# Reading a minibinder's interface with a Marinimicrobia cupin

The starting design is a 67-residue minibinder with three helices, set against a cupin type-2 domain-containing protein from a Marinimicrobia bacterium. Its third helix lies across the target's strands, while its first helix leans on a neighboring loop. All structures and binding effects here come from computer prediction, not from experiments.

Target sequence: MKKTNITDIAPFYNIPLVEGRRIHLSGHLEIVHLALEPGGAMEAHSMPTDVFFYVLEGSGNLYVNDVQYSLGINEFIEVPKDTLRSWHNDSDFPLNLLVIKSISDQI

Starting binder: DLELYERLRREFEAAEREAEGMPKKERVRYLRRFKERLAEEEGSEEAARIIESLLNLYFFAHSMTVR

On helix 3, Arg49, Ile50, Ser53, Asn56 and Leu57 follow the target's stretch from Phe12 to Pro16, with Ser53 and Asn56 hydrogen bonding to its backbone. The binder's Phe60 sits among several hydrophobic and charged target side chains. From helix 1, Tyr5 meets target Ile15 and Pro16, and Arg9 meets target Glu43.

Each design adds binder mutations to the parent, meaning the best design up to that point, and is judged against it.

## Helix 3 and the loop that follows it

The first design changes Glu13 to Lys and Leu57 to Phe. Glu13, on helix 1, has no lasting contact with the target, while Leu57 rests against target Tyr13 and Met42. Predicted affinity is higher, and both mutations enter the parent. Phe57 keeps leucine's partners and also reaches target His45, whereas Lys13 stays out of contact. A broad ring plausibly fills this aromatic and sulfur-containing patch better, though the two mutations are not tested separately.

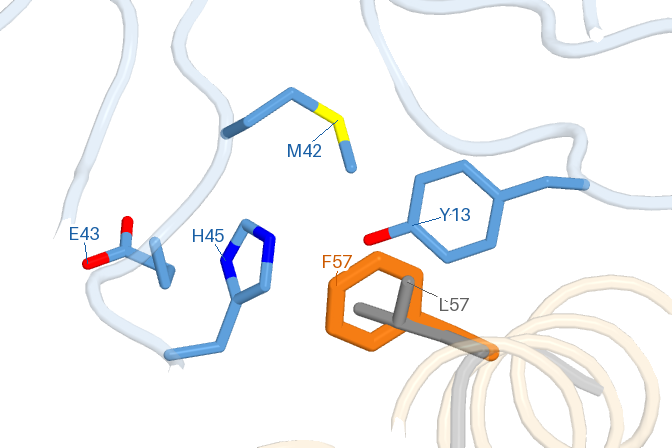
Leu57 to Phe beside target Tyr13, Met42 and His45, with the old side chain in gray, the new one in orange and target residues in blue. These views use one predicted model apiece and draw its polar contacts as dashes; a bond that most other predictions lack is treated as absent in the text.

Next comes Ser63 to Asn, in the loop after helix 3, where serine only grazes target Pro48, Thr49, Lys101 and Asp105. The modelled interaction gets stronger, so Asn63 stays. It settles against target Pro48 and hydrogen bonds to Lys101, probably because the longer amide spans a gap that serine cannot. Elsewhere, the binder's Tyr5 gains a hydrogen bond to target Glu43.

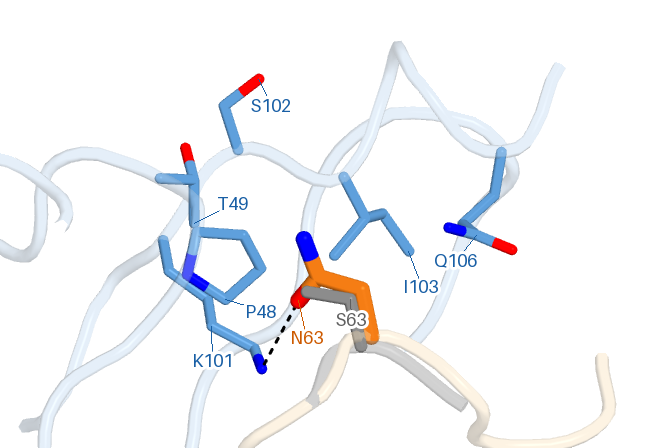
Ser63 to Asn, with target Pro48, Thr49 and Lys101 nearby.

Ile50 to Ser is then paired with Asn63 to Gln. Ile50 lies against target Pro16, and Asn63 has the contacts just described. Predicted binding is weaker, and the parent stands. Ser50 no longer engages the target. Gln63 keeps target Pro48 but trades the Lys101 bond for hydrogen bonds to Thr49, Ser104 and the backbone of Ser102 and Ser104, while binder Tyr5 bonds to target Tyr13. The added polar contacts may fail to make up for the lost hydrophobic one.

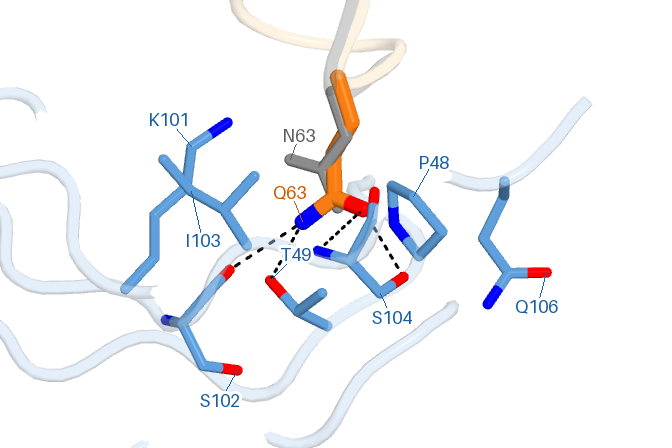
Asn63 to Gln among target Pro48, Thr49, Lys101, Ser102 and Ser104.

Another design combines Asn63 to Gln with Tyr5 to Phe, removing the hydroxyl from a residue that touches target Ile15 and Pro16 and bonds to Glu43. The pair is predicted to be tolerated but brings no gain, so it is dropped. Phe5 retains both hydrophobic contacts, and Gln63 touches target Pro48 and bonds to the Ser102 backbone. The hydroxyl seems dispensable, and Ser50 becomes the likelier cause of the previous loss.

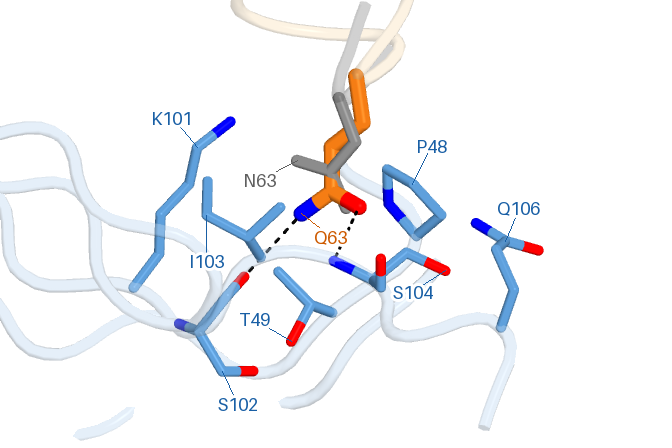
Asn63 to Gln near target Pro48, Lys101 and Ser102.

At the end of helix 3, Phe60 goes to Tyr and His62 to Asn. In the parent, Phe60 contacts target Phe12, Glu30, Val32, Met47 and Lys101, and its backbone hydrogen bonds to that lysine. His62 merely brushes target Pro48. The predicted effect is positive, and both are carried forward. Each new residue repeats its predecessor's contacts, so these do not explain the gain. Tyrosine may suit a hydrophobic pocket with a charged rim, but Asn62 could also contribute.

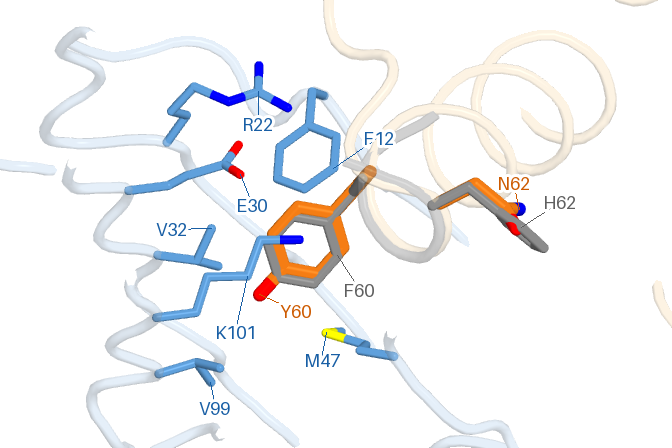
Phe60 to Tyr, made with His62 to Asn, amid target Phe12, Glu30, Val32, Met47 and Lys101.

## The face of helix 3 and outlying positions

Asp1 to Phe arrives with Phe57 to Met. Asp1 just skims target Pro16, while Phe57 lies against target Tyr13, Met42 and His45. Predicted affinity is much lower, and neither is kept. Phe1 finds no stable partner, and Met57 touches the same residues as the ring it replaces. A flexible chain may fill that patch less snugly, consistent with the earlier gain when Phe replaced Leu, although Phe1 cannot be ruled out.

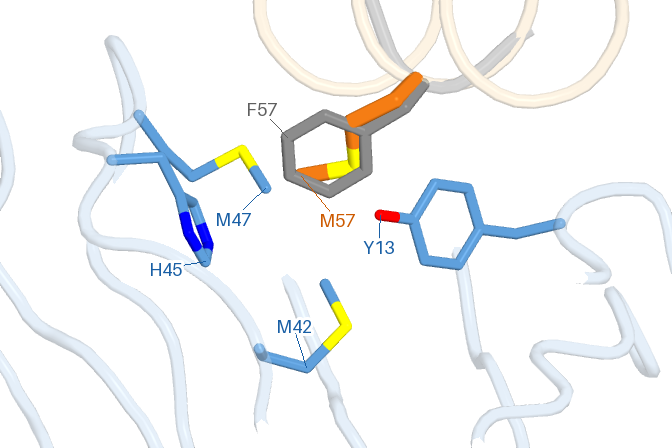
Phe57 to Met beside target Tyr13, Met42, His45 and Met47.

Tyr60 to Glu puts an acid where the ring meets target Phe12, Glu30, Val32, Met47 and Lys101. This is predicted to be severely damaging, so Tyr60 remains. Glu60 forms salt bridges with target Arg22 and Lys101 and still touches Met47, but it loses Phe12 and Val32 and sits close to the like-charged Glu30. Binder Asn63 also loses its bond to target Lys101, and binder Arg49 leaves target Asn14. New salt bridges, including one from binder Arg9 to target Glu43, apparently cannot repay the lost ring packing and the likely repulsion.

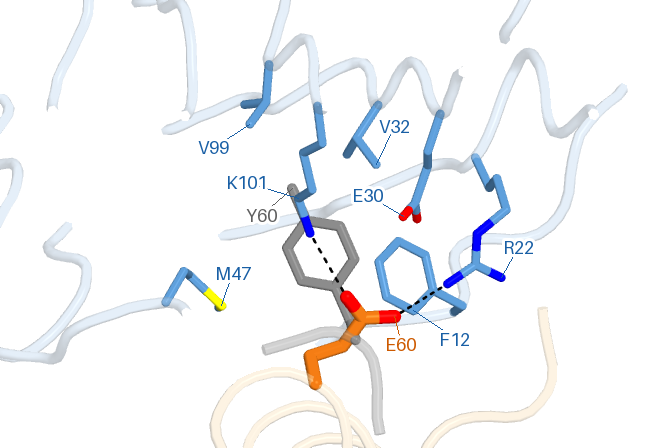
Tyr60 to Glu, with target Phe12, Arg22, Glu30, Met47 and Lys101 around it.

The next mutations are Lys24 to Phe and Ser53 to Phe. Lys24, on helix 2, lightly contacts target Gln106. Ser53 nestles against target Tyr13 and Asn14 and hydrogen bonds to the Asn14 backbone. The predicted effect is strongly negative, and the design is discarded. The binder cannot be placed reliably, so there are no new contacts to interpret. A plausible explanation is that Phe53 removes the hydroxyl and wedges a bulky ring between helix and strand, but Phe24 may share the blame.

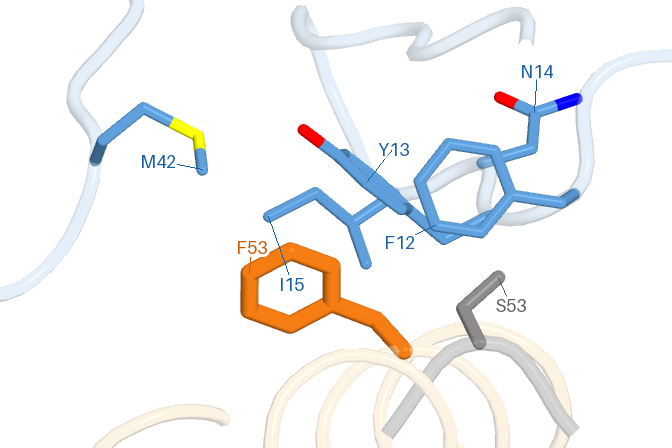
Ser53 to Phe alongside target Tyr13 and Asn14.

## The binder's ends and the rim of the interface

One design alters both ends, with Leu2 to Met and Thr65 to Arg. Leu2 has only a glancing contact with target Pro16, as Thr65 does with target Arg22, Leu25, Glu30 and Ile107. The combination is predicted to be advantageous and becomes the parent. Met2 lies against target Pro16 and Leu17, while Arg65 holds no consistent contact. Methionine's reach onto this hydrophobic loop is the visible candidate for the gain, though it is not isolated.

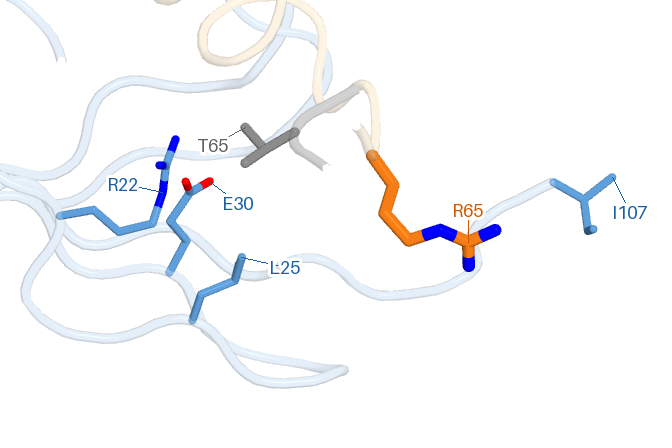
Thr65 to Arg, shown with target Arg22, Leu25, Glu30 and Ile107.

Pro23 to Gly and Lys24 to Leu change the entry to helix 2, where neither residue holds the target in this parent. Predicted binding is essentially unchanged, and the parent is retained. Gly23 remains unengaged, and Leu24 meets target Ile107. That contact, at the very end of the target chain, seems to add little.

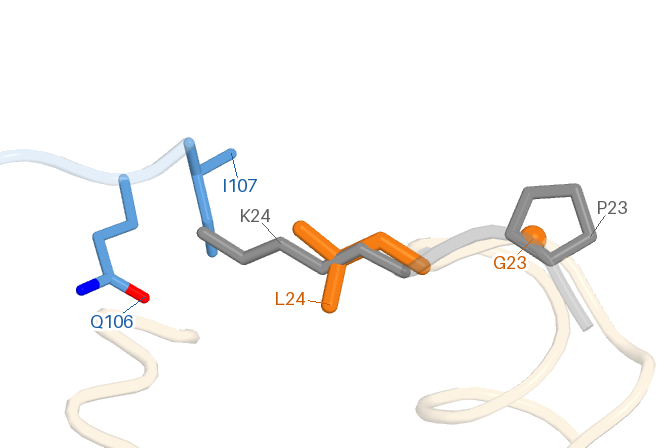
Lys24 to Leu, made with Pro23 to Gly, near target Gln106 and Ile107.

Back at the N-terminus, Asp1 becomes Ser and Tyr5 becomes Leu. Asp1 skims target Pro16, and Tyr5 covers target Ile15 and Pro16. Predicted affinity holds about level, so neither is adopted. Ser1 and Leu5 keep those same contacts, suggesting that position 5 needs hydrophobic bulk more than a ring. Binder Arg9 gains a salt bridge to target Glu43, and binder Ala61 touches target Met47. Met2 loses both its contacts, which tempers the case for their importance.

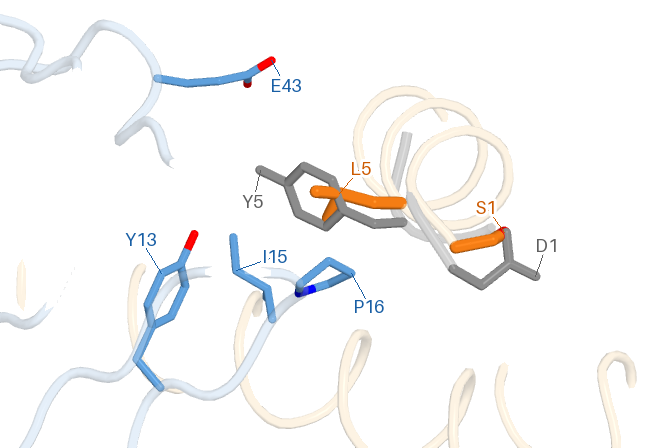
Tyr5 to Leu, made with Asp1 to Ser, beside target Ile15, Pro16 and Glu43.

Glu3 to Ala on helix 1 and Met64 to Ile in the tail replace two residues with no regular target partner. The predicted effect is neutral, and the pair is left behind. Neither replacement engages the target, which probably explains the indifference.

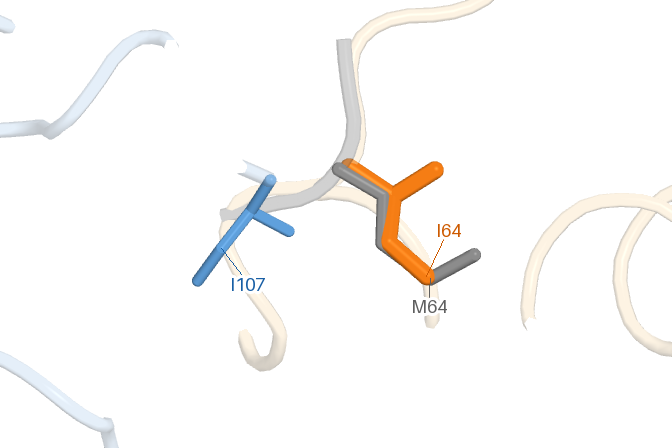
Met64 to Ile, with target Ile107 nearby.

Met64 to Ile appears again with Arg32 to Gln, on helix 2, where the arginine is also clear of the target. The modelled interaction is about as strong as before, and the parent stays. Gln32 and Ile64 both remain outside the interface, so their chemistry likely matters little there.

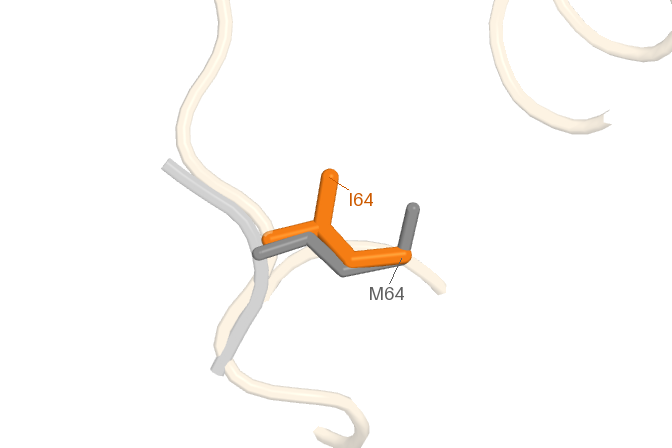
Met64 to Ile, with no target residue close enough to draw.

## Along helices 2 and 3

Ile50 to Val shortens the side chain on target Pro16, while Tyr60 to Gln replaces the ring among target Phe12, Glu30, Val32, Met47 and Lys101. Predicted binding is far weaker, and both are rejected. Val50 only brushes target Asn14. Gln60 keeps target Phe12 and hydrogen bonds to Glu30 and Lys101, but gives up Val32 and Met47. As with Glu60, binder Arg49 loses its contact and Asn63 its hydrogen bond. The resemblance suggests that even an uncharged polar group cannot replace the ring, though Val50 may add to the loss.

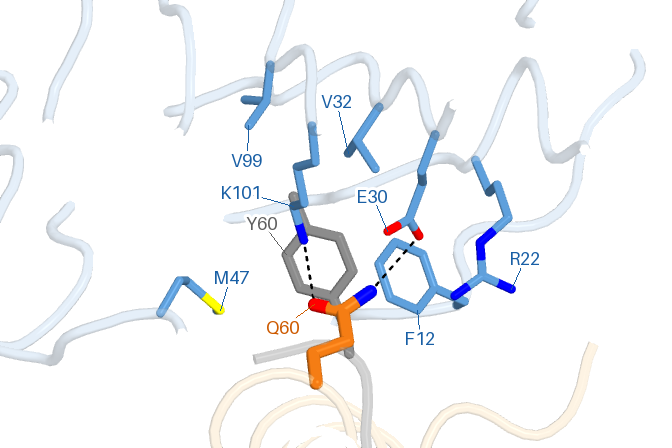
Tyr60 to Gln among target Phe12, Glu30, Val32, Met47 and Lys101.

Lys35 to Ala trims a helix 2 residue that stands apart from the target. It is predicted to be tolerated, without benefit, and is not kept. Ala35 makes no contact either. Binder Ala61 picks up target Met47 while binder Ile50 slips off target Pro16, so that contact alone does not appear decisive.

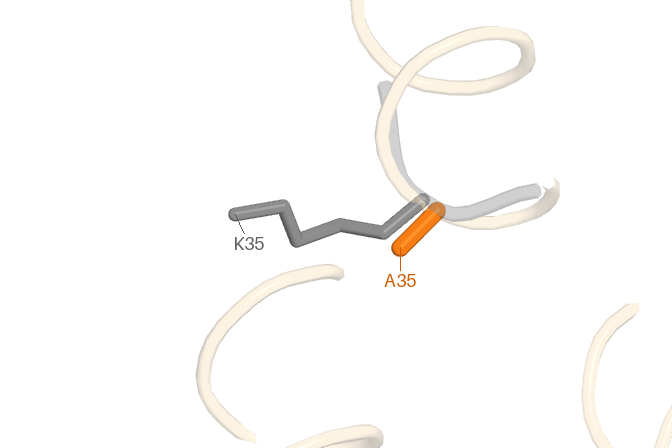
Lys35 to Ala, too far from the target for any of its residues to be drawn.

Asp1 to Pro comes with Arg49 to Trp. Asp1 grazes target Pro16, and Arg49 lies along target Asn14. The modelled interaction gets much weaker, leaving the parent in place. Pro1 still grazes the same residue, while Trp49 touches target Pro11 and Asn14 and bonds to the Asn14 backbone. Binder Arg65 gains target Leu25, and binder Ile50 loses target Pro16. These contacts do not account for so large a drop. The bulky indole might shift the helix, but the proline could also be involved.

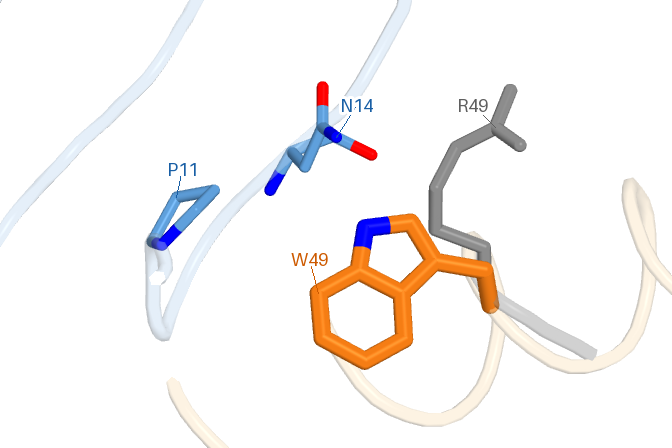
Arg49 to Trp next to target Pro11 and Asn14.

## What this target wants from a binder

The best design carries Leu2 to Met, Glu13 to Lys, Leu57 to Phe, Phe60 to Tyr, His62 to Asn, Ser63 to Asn and Thr65 to Arg. Its predicted binding is far stronger than the starting design's, and its interface is modelled with confidence.

Final binder: DMELYERLRREFKAAEREAEGMPKKERVRYLRRFKERLAEEEGSEEAARIIESLLNFYFYANNMRVR

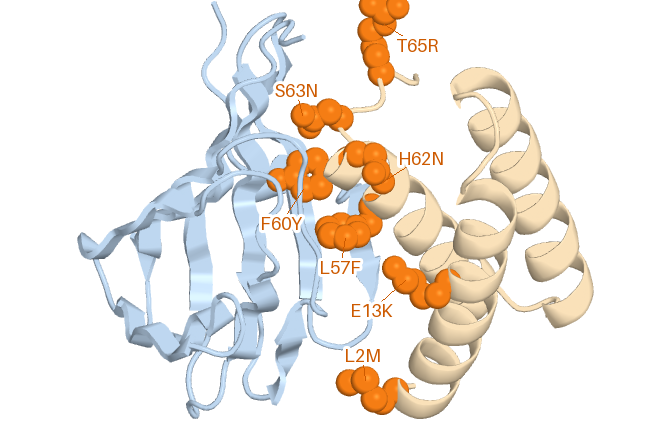
The final complex, with the target in pale blue, the binder in pale orange and side chains that differ from the start as orange spheres.

The predictions favor two aromatic anchors on helix 3: Phe57 against target Tyr13, Met42 and His45, and Tyr60 in the pocket around target Phe12, Val32 and Met47. They also favor keeping the small Ser53 and polar Asn56 that bond to the target's backbone, although Asn56 is never varied. An amide suits binder position 63, with Asn reaching target Pro48 and Lys101.

Around target Ile15, Pro16 and Leu17, the preference is for hydrophobic cover from binder positions 2, 5 and 50, with Tyr, Phe or Leu all acceptable at 5. The mutations tried at binder positions 3, 23, 32, 35 and 64 make little predicted difference.

The clearest thing to avoid is trading the ring at binder position 60 for a polar or acidic side chain, even one that makes new bonds. On evidence from paired mutations, the predictions also disfavor Met at 57, smaller residues at 50, and bulky aromatics at 49 or 53.